Client: The target is translation initiation factor IF-1 from Phytoplasma, and the binder is a nanobody. How does the starting design sit?

Target: MTNDKVSDAIVVEALPNAKFTLRLPDGRKIIGYISGKIRMSKINILEGDTVQVDHKGRIVYRFIKKEYHK

Starting design: EVQLVESGGGLVRAGGSLRLSCAASLRSSDLSIIFMGWFRQDPGKEREFVAAINWIGGSTSYPDSVKGRFTISKDNARNAVYLQMNNLKPEDTAVYYCAVDVSRRGSGAIYRYWGQGTQVTVSS

Folding the sequences together gives this model.
Amino acid sequence: MTNDKVSDAIVVEALPNAKFTLRLPDGRKIIGYISGKIRMSKINILEGDTVQVDHKGRIVYRFIKKEYHK
Amino acid sequence: EVQLVESGGGLVRAGGSLRLSCAASLRSSDLSIIFMGWFRQDPGKEREFVAAINWIGGSTSYPDSVKGRFTISKDNARNAVYLQMNNLKPEDTAVYYCAVDVSRRGSGAIYRYWGQGTQVTVSS
């Protein structure tokens, strides 16, 4: 877990079967799916969210929109 | 809805440094910056990713070709990013484009905007 390489990504589209089109910083699109950690946390992944994704396409973190106060 | 203003390009000898700047003007209060960063392009080729910063978490991303030589940073107050380019090589010669990904609150729609580009030329 701790040494797995992750990338930030934008969720651009929700797909059937709890999958998502993600855009990586380099512009590539990949298909992502939620990790057990995300499911256990009951976090809903929505279009427009920023996430971290591992090299296998597993979404392991969703950034919190704390910039609401901004 | 979004304007990007970039600057800082120029001519420099190999081994030199340049600092690029890009500021975003968001015309609507329901737009939020998600990623902001830099791409570069040689004529006739696809744009190549150079650097990006996650606006929320501040994490940065680079391809191996520039890692260790280029540093992206941001200024939240100005909606701006900067690219410090050190140890420049002739192969870094390109037009550098600023890019921003924004989302609209409520809809989740993602929009990407591009700057007009700034030339960086690295001579031997």

Consultant: Every structure and binding outcome here is computed, not measured. With residues numbered sequentially along each chain, the binder covers several target strands and their loops. Its I34, F35, D101 and I110 surround target I10, while framework F39 and F49 meet the target's P25–D26 loop. In CDR2, N54 and S59 hydrogen-bond to target D8, and I56 lies against target F63. In CDR3, D101 forms a salt bridge with target R23, which also has the binder's like-charged R112 nearby.

Client: What happens with I34R and N54I?

Consultant: Predicted affinity is lower. In the parent, the best design so far, CDR1 residue I34 rests on target I10 and T50, and N54 bonds to target D8. Adding charge at a hydrophobic contact or removing that bond could be costly, but the variant's pose is too uncertain to tell.

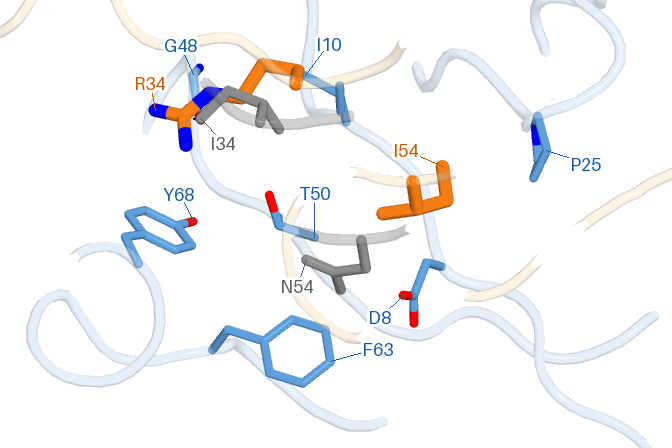
I34R and N54I near target D8, I10 and T50, with old side chains gray, new ones orange and target residues blue. The close-ups each come from a single predicted structure, whose polar contacts are dashed; the discussion ignores those that don't recur across predictions.

Client: What about F35Y with A52P?

Consultant: The pair ranks worse and has no reliable pose. F35 lies against target D8, A9, I10 and P25, where an added hydroxyl may fit poorly. A52 only grazes target P25, but proline could distort the start of CDR2.

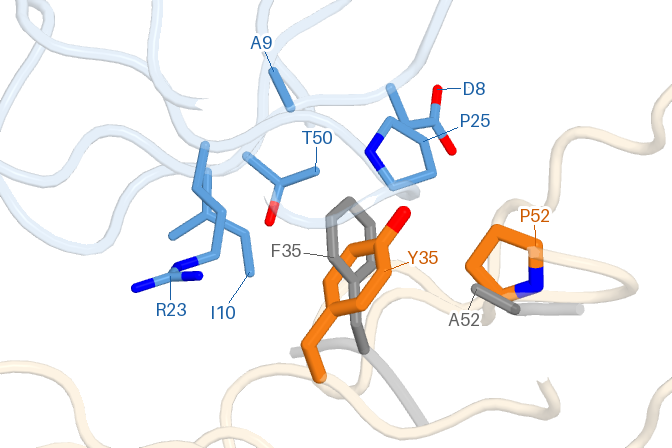
F35Y and A52P near target D8, I10 and P25.

Client: And I56L with I110V?

Consultant: That is a predicted gain, and it becomes the parent. L56 keeps the contact with target F63 and also reaches K65. The smaller V110 stays on target I10 but leaves G48, which now forms a backbone hydrogen bond with binder G108. Trimming the side chain may let the backbones approach, though either substitution could supply the gain.

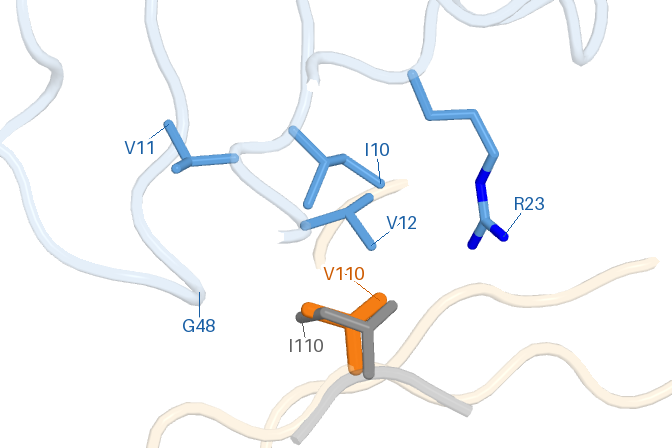
I110V near target I10, V12 and G48.

Client: How does N54R with D101P fare?

Consultant: It ranks far worse, with no dependable pose. Arginine might seem a good partner for target D8, but it is much longer than the asparagine bonded there. Proline cannot make D101's salt bridge to target R23, and it constrains the CDR3 backbone.

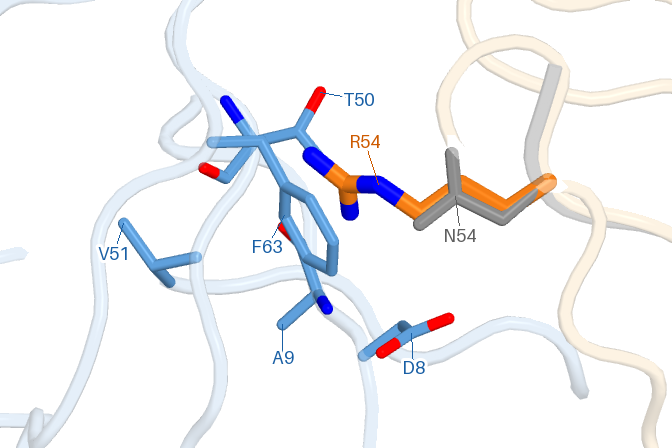
N54R laid onto the parent's pose, near target D8, T50 and F63.

Client: Suppose we combine F35M, G106S, A109R and Y111H.

Consultant: Predicted affinity is higher, so all four carry forward. M35 keeps only target I10 from phenylalanine's broader set of contacts. In CDR3, R109 now brushes target E47, an opposite charge, while positions 106 and 111 make no steady contact before or after. The contacts don't readily explain this gain.

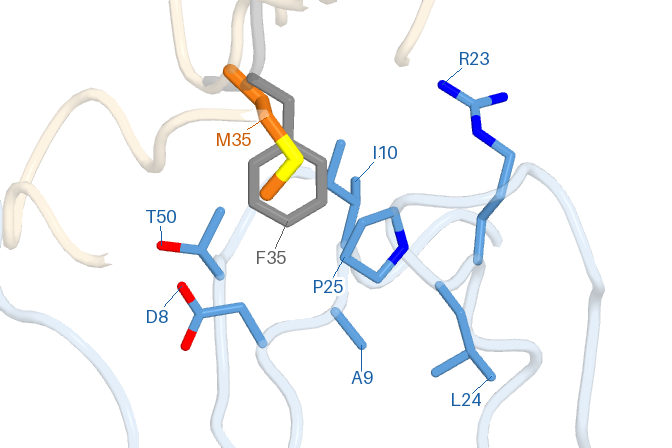
F35M near target D8, I10 and P25.

Client: What do N54Q, L56N and S61M do in CDR2?

Consultant: They bring a large predicted loss and an unresolved pose. Glutamine lengthens the side chain bonded to target D8, asparagine makes the contact with target F63 and K65 polar, and methionine adds bulk where S61 meets target P25. Any of these could disturb the fit.

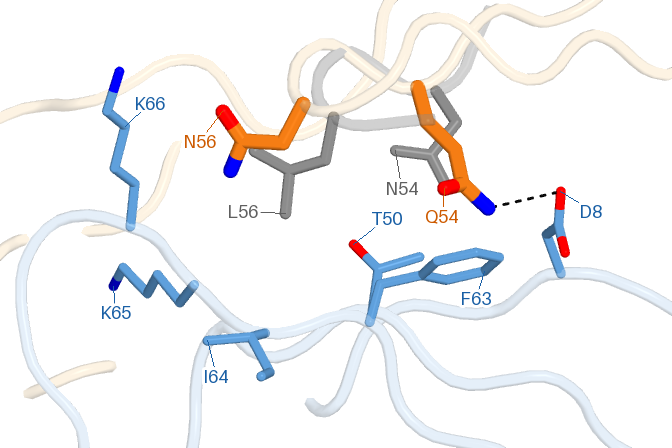
L56N and N54Q near target D8, F63 and K65.

Client: And S59A, G108S and V110P?

Consultant: This design ranks far worse. A59 loses serine's hydrogen bond to target D8, and S108 loses the backbone bond to target G48. Yet P110 adds target V11 and G48 to its contacts with I10 and V12, and binder R109 gains a salt bridge with target E13. The lost bonds may outweigh the extra contacts.

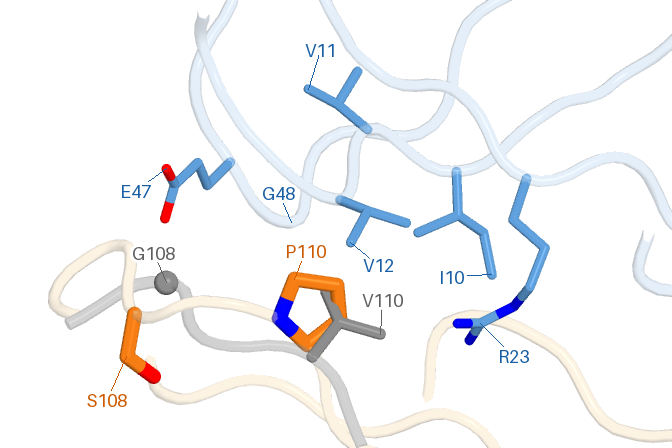
V110P and G108S near target I10, V12 and G48.

Client: What comes of M35F, L56S, D101V and R109E?

Consultant: Predicted affinity is much lower, and the binder cannot be placed reliably. Position 35 regains its original ring, while serine shrinks the hydrophobic contact with target F63. The charges also look less suitable: V101 cannot pair with target R23, and E109 could repel target E47.

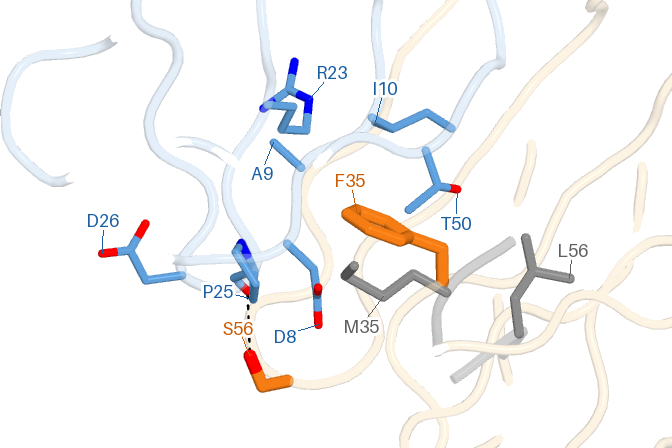
M35F and L56S, with target D8, I10, P25 and T50.

Client: How about N54T, S59L and V110I?

Consultant: A large predicted loss, without a trustworthy pose. Both residues that bond to target D8 change, and leucine has no side-chain donor, so that carboxylate may be left short of partners. Isoleucine also restores bulk beside target I10 and V12.

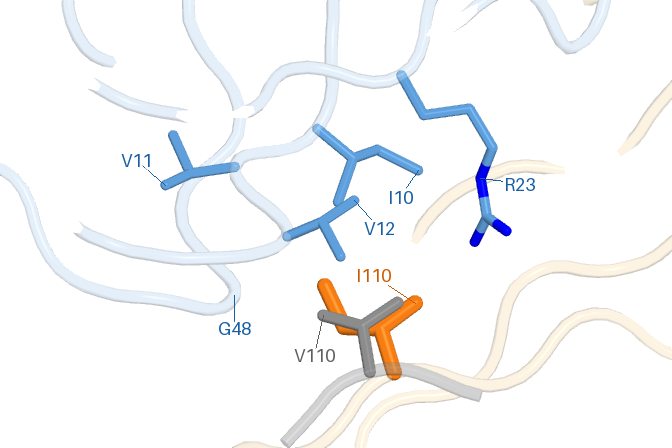
V110I near target I10, V12 and G48.

Client: What if we introduce S32W and G108Y?

Consultant: The design ranks far worse. In CDR1, W32 trades serine's hydrogen bond to target K65 for contact with target Y68. Y108 leans on target E47 and gives up the backbone bond to G48. The rings apparently fail to make up for those bonds.

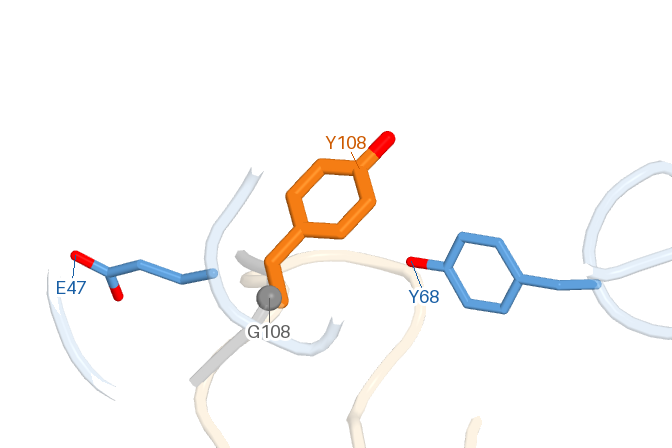
G108Y near target E47 and Y68.

Client: And N54I, G57S and S59H together?

Consultant: These give higher predicted affinity and form the new parent. I54 still touches target D8 but loses its hydrogen bond. S57 supplies a new one, H59 keeps the bond serine made, and both rest against target F63. Elsewhere, binder M35 gains target R23 and P25, and A52 settles onto P25, while V110 leaves target I10.

N54I also appears in the first design, which ranks worse. Here S57 may compensate by giving target D8 a second donor, although other differences prevent a clean comparison.

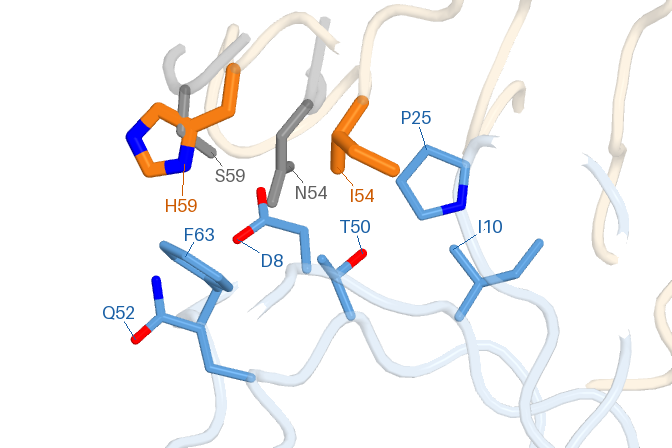
N54I and S59H near target D8 and F63.

Client: What is the effect of S107A, G108A, V110L and R112V?

Consultant: Predicted affinity falls sharply. L110 extends from target V12 to I10 and E47, with a backbone bond to E47, while positions 107 and 108 make little or no contact either way. V112 removes the like charge beside target R23 but mostly loses that contact. Binder M35, L56 and H59 also lose target R23, T50 and F63 respectively, so the CDR3 changes may unsettle the wider interface.

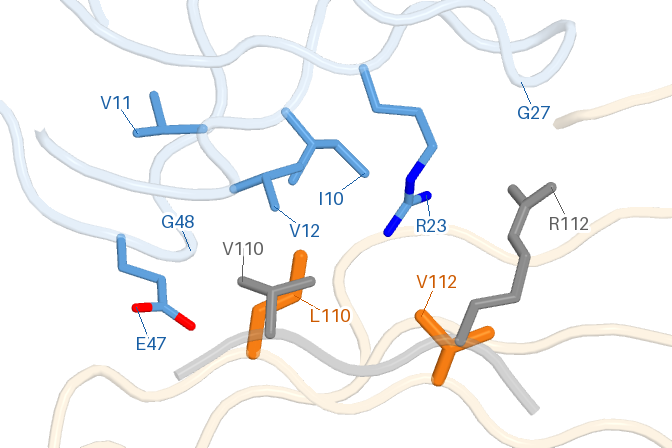
V110L and R112V near target V12, R23 and E47.

Client: And D101V, R109E and V110I?

Consultant: They rank far worse. V101 loses the salt bridge to target R23 and the contact with target I10, which binder M35 also leaves. E109 brings a negative charge near target E47. I110 keeps target V12 and adds G48, evidently too little to compensate.

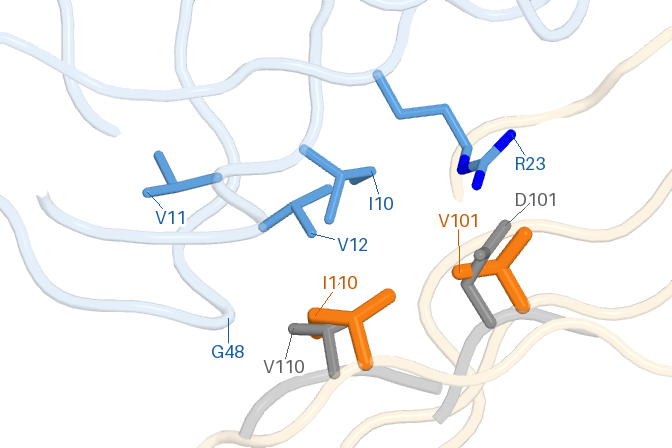
V110I and D101V near target I10, V12 and R23.

Client: What about A52K, S61G, S107P and V110F?

Consultant: The predicted loss is large, and no convincing pose emerges. Lysine may crowd target P25 where alanine fits, and glycine removes serine's side chain from the same spot. Proline restricts a CDR3 position with no steady contact, and phenylalanine may be too big against target V12.

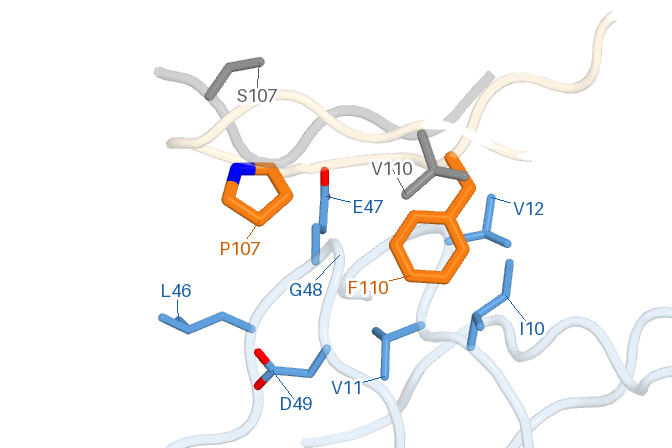
V110F and S107P laid onto the parent's pose, near target V12, E47 and G48.

Client: How do I54N, H59S, R109V and V110I compare?

Consultant: Much lower in predicted affinity, with the pose uncertain. The two CDR2 reversions could still bond to target D8, but they remove histidine's ring from target F63. V109 drops the positive charge near target E47, and I110 adds bulk at target V12. Their effects cannot be separated.

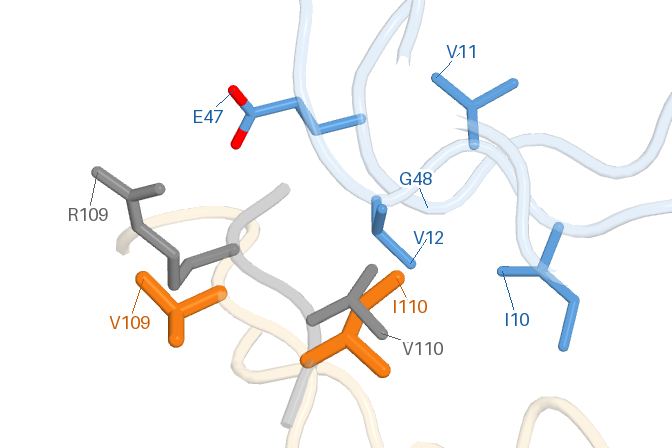
V110I and R109V near target V12, E47 and G48.

Client: And D101L with R112L?

Consultant: That ranks worse. L101 lies against target I10 and R23 but cannot form the salt bridge, and L112 only skims R23. Binder M35 loses target I10, and L56 loses target T50. Removing the like charge apparently does not offset these losses.

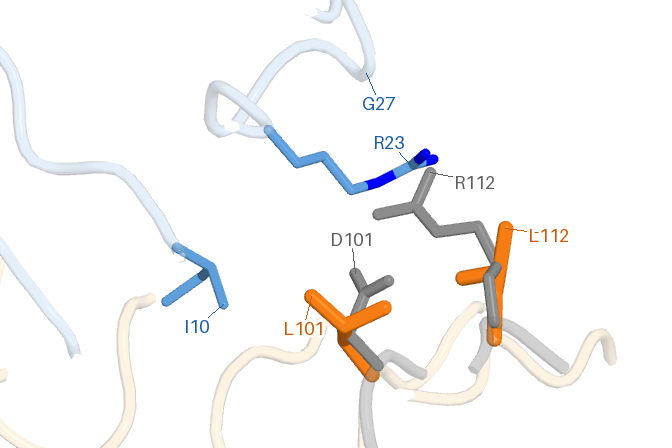
D101L and R112L near target I10 and R23.

Client: Which design is best overall?

Consultant: The one that accumulates F35M, N54I, I56L, G57S, S59H, G106S, A109R, I110V and Y111H. It ranks far better than the start, and its interface is predicted with confidence.

Final design: EVQLVESGGGLVRAGGSLRLSCAASLRSSDLSIIMMGWFRQDPGKEREFVAAIIWLSGHTSYPDSVKGRFTISKDNARNAVYLQMNNLKPEDTAVYYCAVDVSRRSSGRVHRYWGQGTQVTVSS

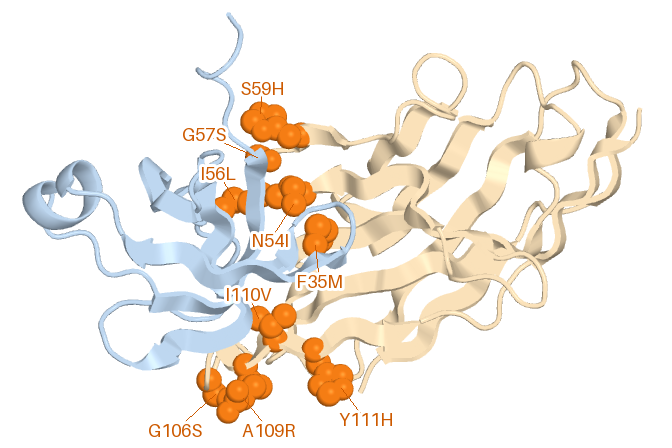
The final complex, with the target pale blue, the binder pale orange and side chains that differ from the start as orange spheres.

Client: So what does this target want from a binder?

Consultant: The predictions favor two hydrogen-bond donors at target D8, here S57 and H59, with I54 alongside. They favor hydrophobic side chains around target I10, here I34 and M35, and leucine at 56 against target T50 and F63 through K65. At target P25 and D26, the best design keeps small A52 and S61 and aromatic F39 and F49.

In CDR3, they favor aspartate at 101 paired with target R23, and compact valine at 110 against target V12. Every design replacing D101, G108, V110 or R109 ranks worse, as do both replacing R112, despite its like charge. Avoid stripping target D8 of partners, giving up the salt bridge, or adding bulk in CDR3 just to make more contacts. Since substitutions always come in groups, these preferences remain inferences.